The target is a CATRA-Associated Small Protein domain-containing protein from Pseudonocardiaceae.

Target sequence: MLEREARNDALDVLDDLLGWELPSDRWPEVSARLTALAAAVRANDSAGVTAATVQLELISPLMGPGMGKEPTVPPTDAVREQQAEIVDSLRDKPDDDHPRTG

Starting minibinder sequence: SREEFIRELFELMKNGNGEKLYEKAEREFEKTGMSEEEAEEIIERIEELYKEEGLEFTEKMRKFLERLFKALIEAREERQAQ

Predicted complex (target, then binder):
């Protein structure tokens, strides 16, 4: 029941996340935002999915050189596991953009 | 002002301050009742500012701003519908 745009946006950011490099203390914050995204997906809440996607982008390396010069690391195993579970959930859900016949 | 808001967002994006960026955008969209068309104009202005400084404005940055502004507009509309 998710809108196609919300689903695709979330999938785009989730795929990008696998290539992120962040200071090690940022990954728990990413994990918290992934938890919020997962909850919105379970609720079929398209606006919530979009909001959670934006919250992930707000802490991503997209925000440029403001991260300073601290060493960065790729995602932890726990984050990779969360990401995969959400991707699976998004791909198993019906597309809300399909016309209804009834 | 609209231009002041645009330049504040631009500086926050360059500095990587996502929390303050979100706070400023949320406050501005709440106060002004900004439309989707106005949001697109803001994105175009931010792209111009990046180009003026010789900085790359990527497709990922554009999509981020589009998602951010869409989410803020939708949240405001849901509150107003109640």
């Amino acid at each position: 029941m998710l809108e196609r745009e919300a689903r695709n946006d979330a999938l785009d950011v989730l795929d990008d996340l696998l290539g992120w490099e962040l200071p090690s203390d940022r990954w728990p914050e990413v994990s918290a935002r992934l938890t919020a995204l997962a909850a919105a997906v379970r609720a079929n809440d398209s606006a919530g999915v979009t909001a959670a996607t934006v919250q992930l982008e707000l802490i991503s390396p997209l925000m440029g050189p403001g991260m300073g010069k601290e060493p960065t690391v790729p995602p932890t195993d726990a984050v990779r596991e969360q990401q995969a579970e959400i991707v699976d959930s998004l791909r198993d859900k019906p597309d809300d953009d399909h016309p209804r016949t009834g | 002002s609209r231009e002041e808001f645009i330049r504040e967002l631009f500086e926050l994006m360059k500095n990587g301050n996502g929390e303050k960026l979100y706070e400023k955008a949320e406050r501005e969209f709440e106060k002004t009742g900004m439309s989707e068309e106005e949001a697109e104009e803001i994105i175009e202005r931010i792209e111009e500012l990046y180009k003026e400084e010789g900085l790359e404005f990527t497709e990922k940055m554009r999509k981020f701003l589009e998602r951010l502004f869409k989410a803020l507009i939708e949240a405001r509309e849901e509150r107003q519908a109640q």

All structures and binding outcomes below are computational predictions, and none has been measured.

## Variant 1: I6V

Following I6V, the complex with the target is predicted to be about as stable as before. Ile6 lies in the binder's first helix and makes no steady contact with the target, and neither does the valine that replaces it. Removing a methylene group away from the interface probably gives the target little to respond to. The starting sequence remains the working design.

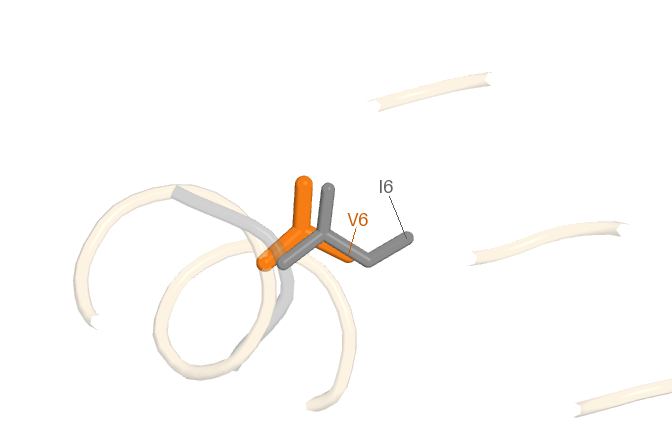
Close-up of I6V, with the old side chain in gray and the new one in orange; target residues, blue in these views, are too distant to appear here. Here and below, any dashes link polar atoms that lie close in one sampled model; the text follows the consensus of the predictions, so the two can differ.

## Variant 2: Y50F and M61H

Introducing Y50F and M61H together is expected to raise binding to the target. Binder position 50, in the third helix, has no steady target contact as either tyrosine or phenylalanine. At position 61, in the fourth helix, histidine packs against the target's Leu62, as methionine did.

The contact changes lie elsewhere. The backbone hydrogen bond to target Met63 passes from the binder's Gly16 to its Gly18, and binder Lys70 gains a salt bridge to target Asp9. On the other hand, binder Phe64 and Leu68 lose their packing against target Leu62 and Val54, respectively, and binder Glu74 comes near the like-charged target Glu3. The gain may come from a small resettling of the interface, but neither mutation can be credited alone. Both enter the working design.

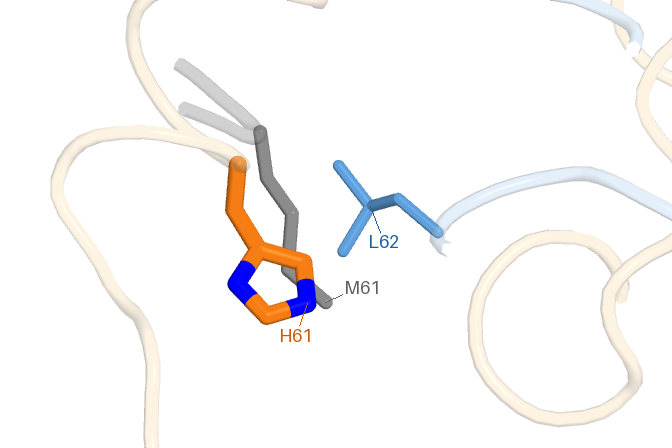
Close-up of M61H beside target Leu62.

## Variant 3: F64I and A71G

The predicted binding verdict for F64I with A71G is much worse. In the binder's fourth helix, Phe64 lies against target Glu57, Leu58 and Met63, whereas the smaller isoleucine no longer reaches Leu58. Binder Ala71 grazes target Thr50 and Val54, and glycine retains only the touch on Thr50.

The binder shifts on the target, picking up some new packing but losing the bond from its Gly18 to target Met63 and the bridge from its Lys70 to target Asp9. A less completely filled hydrophobic patch could be responsible, as could a helix loosened by glycine. Neither mutation is kept.

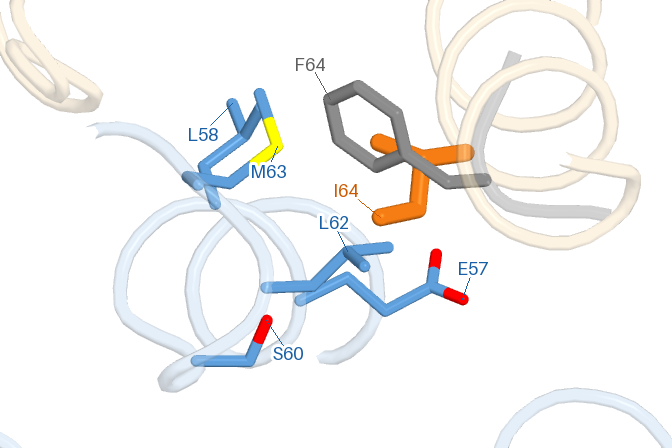
Close-up of F64I with target Glu57, Leu58, Leu62 and Met63.

## Variant 4: E74N

The E74N change seems to help predicted binding. Glu74, in the binder's fourth helix, hydrogen-bonds to and packs against target Thr50, but it also holds a negative charge near target Glu3. Neutral asparagine gives up the Thr50 contacts and rests against target Ala47, while binder Arg67 gains packing against target Glu57.

Relief of charge repulsion is a plausible explanation, and it suggests that a hydrogen bond can be worth sacrificing when the group making it is poorly suited to its surroundings. E74N joins the working design.

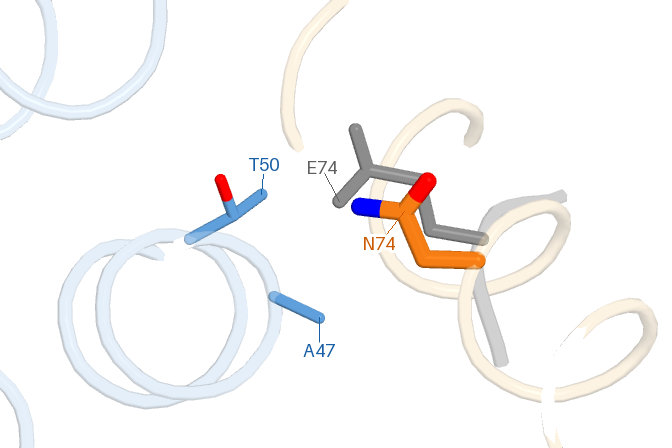
Close-up of E74N with target Ala47 and Thr50.

## Variant 5: R67Y

With R67Y present, the binder's hold on the target is predicted to loosen sharply. Arg67 projects from the binder's fourth helix into an acidic cluster, forming salt bridges with target Asp9, Asp12 and Glu57. Tyrosine packs broadly, against target Asp9, Val13, Thr53 and Glu57, but offers their carboxylates no positive charge.

The salt bridge between binder Lys60 and target Asp16 also disappears, along with a backbone hydrogen bond that the working design makes from its Asn17 to target Met63. Extra packing appears to be a poor substitute for charge pairing here, and Arg67 stays.

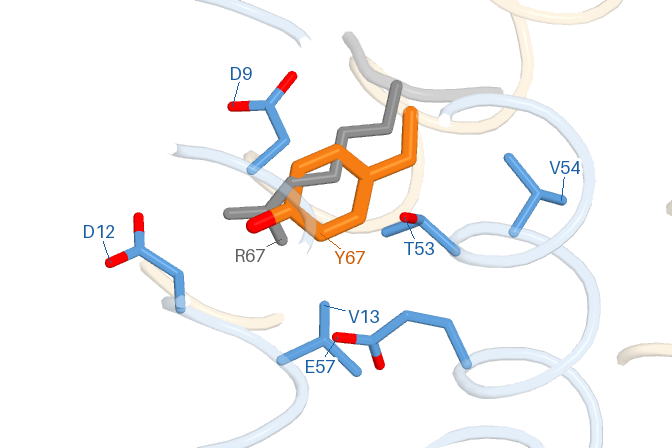
Close-up of R67Y among target Asp9, Asp12, Val13, Thr53 and Glu57.

## Variant 6: K70H and A71T

In a word, the prediction for K70H with A71T is worse. Lys70, one helical turn beyond Arg67 on the binder, forms salt bridges with target Glu5 and Asp9 and packs against target Thr50. Histidine, shorter and mostly uncharged, makes no steady target contact. Next door, threonine packs against target Ala51, which the binder's Ala71 only brushed.

Binder Arg67 also loses its bridge to target Asp12, and binder Asn17 and Gly18 lose their backbone bonds to target Met63. The missing lysine charge is a likely contributor, although this pair cannot separate it from the effect of threonine. The working design is unchanged.

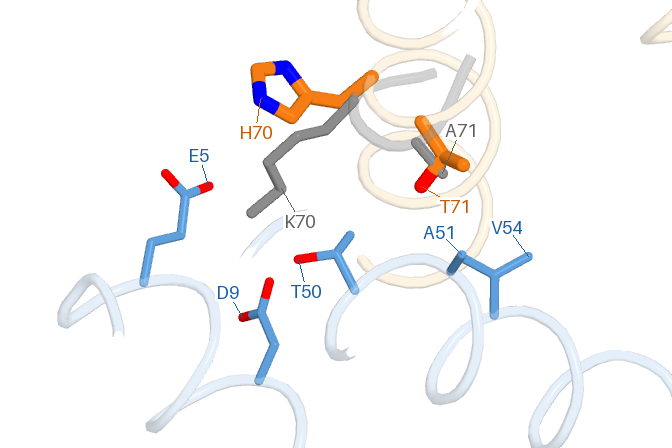
Close-up of K70H and A71T with target Glu5, Asp9, Thr50, Ala51 and Val54.

## Variant 7: E78M

Following E78M, the modelled complex is about equally stable. Glu78, toward the end of the binder's fourth helix, sits near the like-charged target Asp45. Methionine removes that pairing but makes only glancing contact with target Ala47.

Unlike the mutation at position 74, this removal of an acid brings no clear benefit, perhaps because repulsion at the edge of the interface is well screened by water. The mutation is not carried forward.

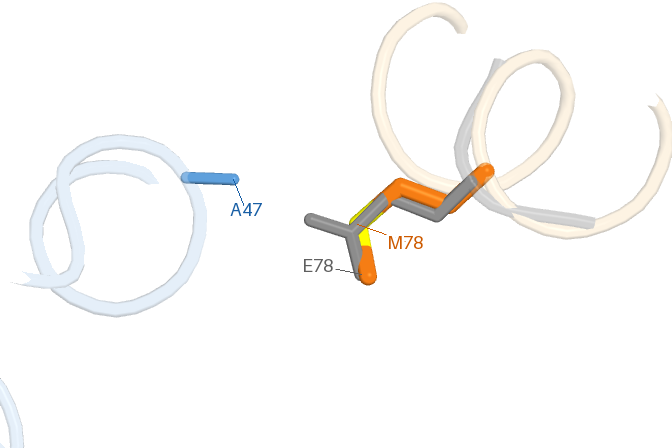
Close-up of E78M near target Ala47.

## Variant 8: K70A

Introducing K70A is predicted to lower binding substantially. Alanine suits a helix, but its methyl group cannot replace the binder lysine's salt bridges to target Glu5 and Asp9 or its packing against target Thr50. Farther away, binder Gly16 takes over from Gly18 in bonding to the backbone of target Met63, and binder Phe64 regains target Leu62.

With position 71 untouched, this variant shows that losing Lys70 is costly by itself, probably because both its reach and its charge matter. The working design keeps the lysine.

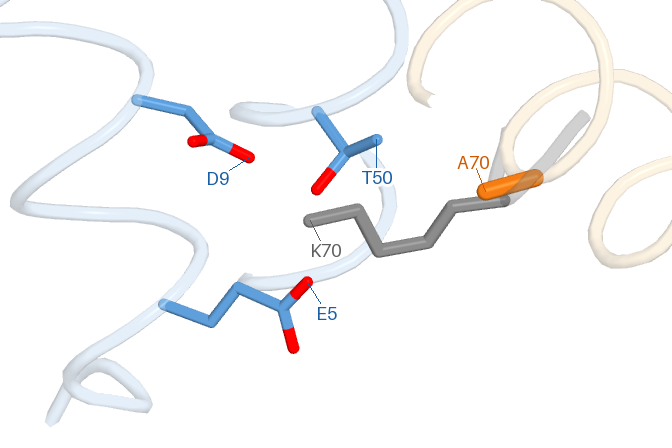
Close-up of K70A with target Glu5, Asp9 and Thr50.

## Variant 9: M13L and T32N

For M13L with T32N, the computed binding verdict is steady. Met13, in the binder's first helix, packs against target Met63, and leucine does the same. Position 32, in the binder's second helix, has no steady target contact before or after.

The bond from binder Asn17 to target Met63 and the packing of binder Arg67 against target Glu57 drop out without an evident net cost. Position 13 thus seems to accept another hydrophobic side chain of similar size, at least in this pairing. Neither mutation is adopted.

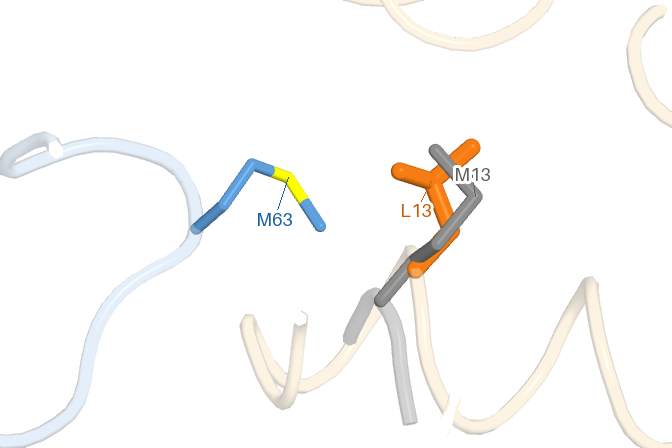
Close-up of M13L against target Met63.

## Variant 10: K70D

The K70D change seems to hurt predicted binding severely. Aspartate makes no steady target contact, so the binder again loses the lysine's links to target Glu5, Asp9 and Thr50. The backbone bonds from binder Asn17 and Gly18 to target Met63 go too.

A negative charge is an unlikely partner for this acidic surface, but repulsion need not be the main cause, since neutral alanine also fares very poorly. What the histidine, alanine and aspartate variants share is the absence of a long, positive side chain. Lys70 is retained.

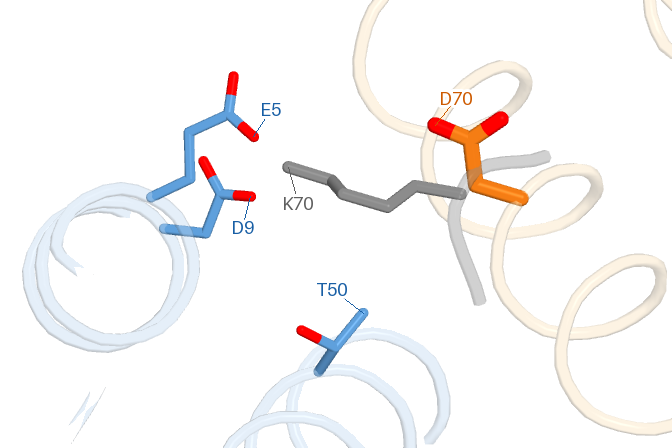
Close-up of K70D with target Glu5, Asp9 and Thr50.

## Variant 11: K60N

Once K60N is in place, the binder's grip is expected to loosen. Lys60, early in the binder's fourth helix, forms a salt bridge with target Asp16. Asparagine is shorter and neutral, and only skims target Asp16 and Leu62.

With no other contacts changing, the lost salt bridge is the likeliest cause. The predicted penalty is milder than for R67Y or K70A, but Lys60 stays in the working design.

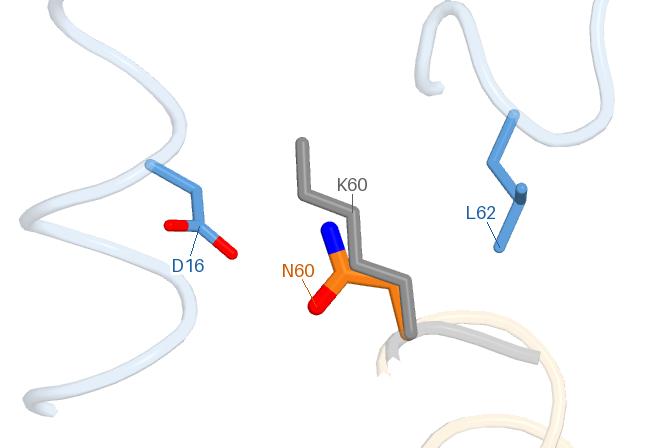
Close-up of K60N with target Asp16 and Leu62.

## Variant 12: G16D and Y22M

Summed up briefly, G16D with Y22M is predicted to be far worse. Gly16, in the loop after the binder's first helix, lightly touches target Met63, Gly64 and Pro65. Aspartate instead packs against target Pro61 and hydrogen-bonds to the backbone of target Leu62. In the binder's second helix, methionine preserves the packing of Tyr22 against target Leu58.

Although those local contacts look reasonable, binder Asn17 and Gly18 lose their backbone bonds to target Met63, and binder His61 comes away from target Leu62. The aspartate may disturb the fit of the loop, or the tyrosine ring may provide support that methionine cannot. Both mutations are dropped.

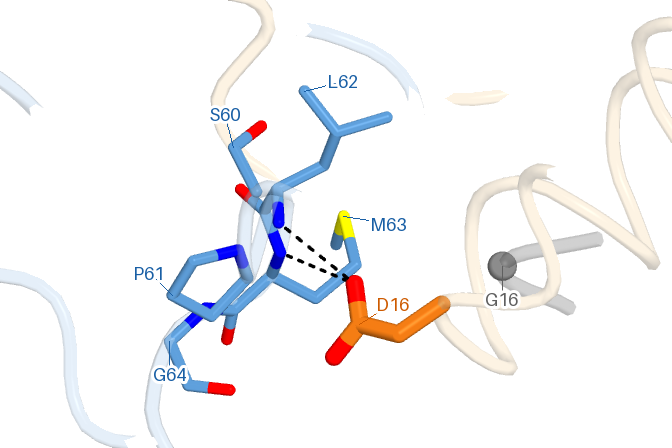
Close-up of G16D beside target Pro61, Leu62, Met63 and Gly64.

## Variant 13: R67Q

Following R67Q, the complex is predicted to be much less stable. Glutamine at binder position 67 still packs against target Asp9, but the arginine's salt bridges to target Asp9, Asp12 and Glu57 are gone, as is its packing against Glu57.

Both a large aromatic residue and a flexible polar one fall far short here, which suggests that this acidic cluster needs a positive charge. The working design keeps Arg67.

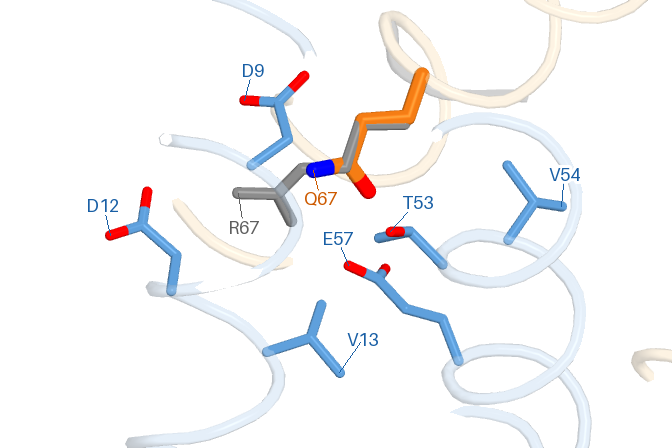
Close-up of R67Q facing target Asp9, Asp12 and Glu57.

## Variant 14: Y22L and F64S

Introducing Y22L and F64S is expected to lower binding greatly. Leucine at binder position 22 only grazes target Val54, Gln55 and Leu58, where tyrosine packed against Leu58. Serine at binder position 64 touches and hydrogen-bonds to target Glu57, but abandons the phenylalanine's contacts with target Leu58 and Met63.

The binder changes position, and its Asn17 and Gly18 no longer bond to target Met63. Removing both rings probably leaves Leu58 poorly covered, though the share due to each mutation is unknown. Neither is kept.

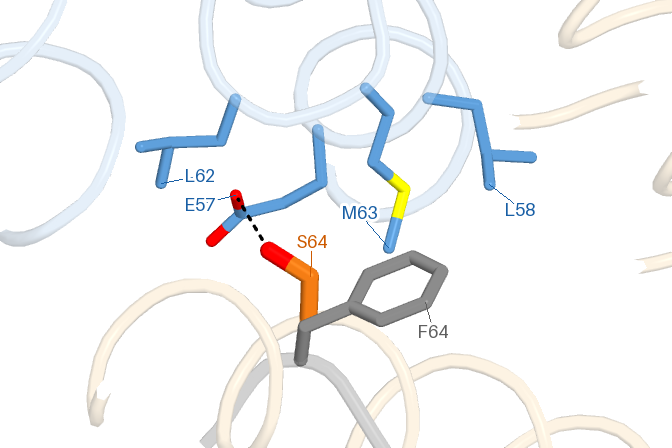
Close-up of F64S with target Glu57, Leu58, Leu62 and Met63.

## Variant 15: M13K

The modelled binding verdict for M13K is much worse. Like the binder's Met13, lysine packs against target Met63, and it adds a hydrogen bond to the backbone of target Leu62. However, binder Asn17 and Gly18 both lose their backbone bonds to Met63.

Since leucine is tolerated here, the charged tip is a reasonable suspect: it may be costly to bury, or may disturb the pairing of the loops. Met13 remains.

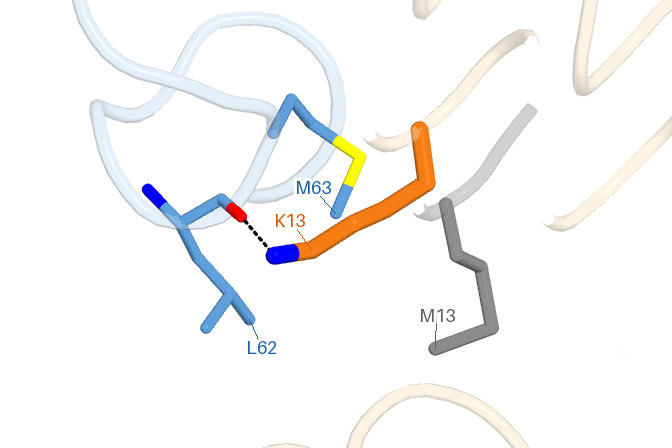
Close-up of M13K with target Leu62 and Met63.

## Variant 16: G16K

The G16K change seems to help the predicted interaction. In place of glycine's light touches on the target loop, the binder's Lys16 hydrogen-bonds to the backbone of target Pro61 and packs against target Leu62. Binder Lys60 and Phe64 also gain packing against Leu62. The backbone bond from binder Asn17 to target Met63 is lost, but the one from Gly18 survives.

Lysine probably suits this spot because its hydrocarbon stem can lie along the leucine while its amino group reaches a backbone carbonyl. The aspartate tried here alongside Y22M offers neither feature. G16K enters the working design.

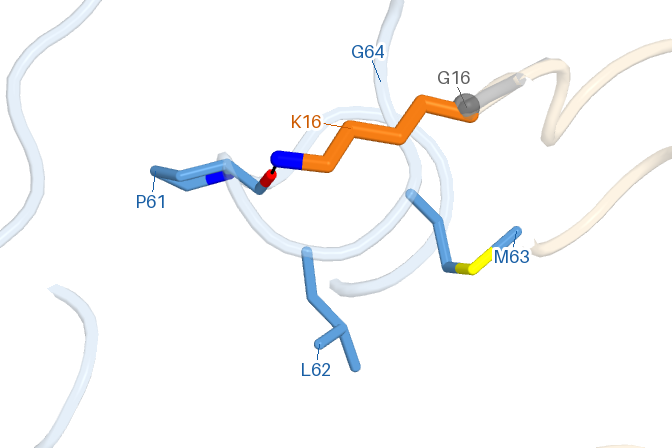
Close-up of G16K with target Pro61, Leu62, Met63 and Gly64.

## What this target favors

The best design carries G16K, Y50F, M61H and E74N, and is predicted to bind far better than the starting minibinder.

Final sequence: SREEFIRELFELMKNKNGEKLYEKAEREFEKTGMSEEEAEEIIERIEELFKEEGLEFTEKHRKFLERLFKALINAREERQAQ

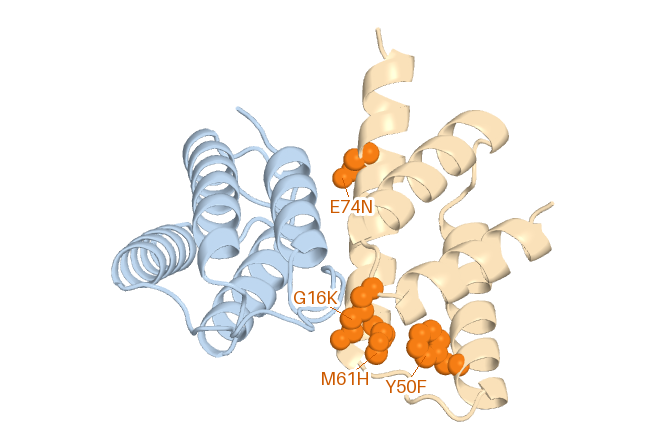
The whole final complex, with the target in pale blue, the binder in pale orange and side chains that differ from the start as orange spheres.

The predictions favor long, positive side chains along the binder's fourth helix: Arg67 for target Asp9, Asp12 and Glu57, Lys60 for target Asp16, and Lys70. Every variant that replaces one of these loses predicted binding. In the final model Lys70 retains only its packing against target Thr50, so its earlier salt bridges may not be its whole contribution. Farther along, neutral Asn74 is preferred to glutamate, while removing the acid at binder position 78 makes little difference.

Around target Leu58, Leu62 and Met63, the predictions favor bulky packing groups, supplied by the binder's Phe64, Tyr22, His61 and Met13. Leucine appears acceptable at position 13, and the evidence for the rings at 22, 61 and 64 comes only from paired mutations. In the neighboring binder loop, Lys16 is favored, with Gly18 just beyond it bonding to the backbone of target Met63.

The changes to avoid, on these predictions, are removing the fourth helix's positive charges at the interface, shrinking the aromatic cover over target Leu58, and placing lysine at binder position 13. A new hydrogen bond or broader packing is not enough to recommend a mutation if it displaces these interactions.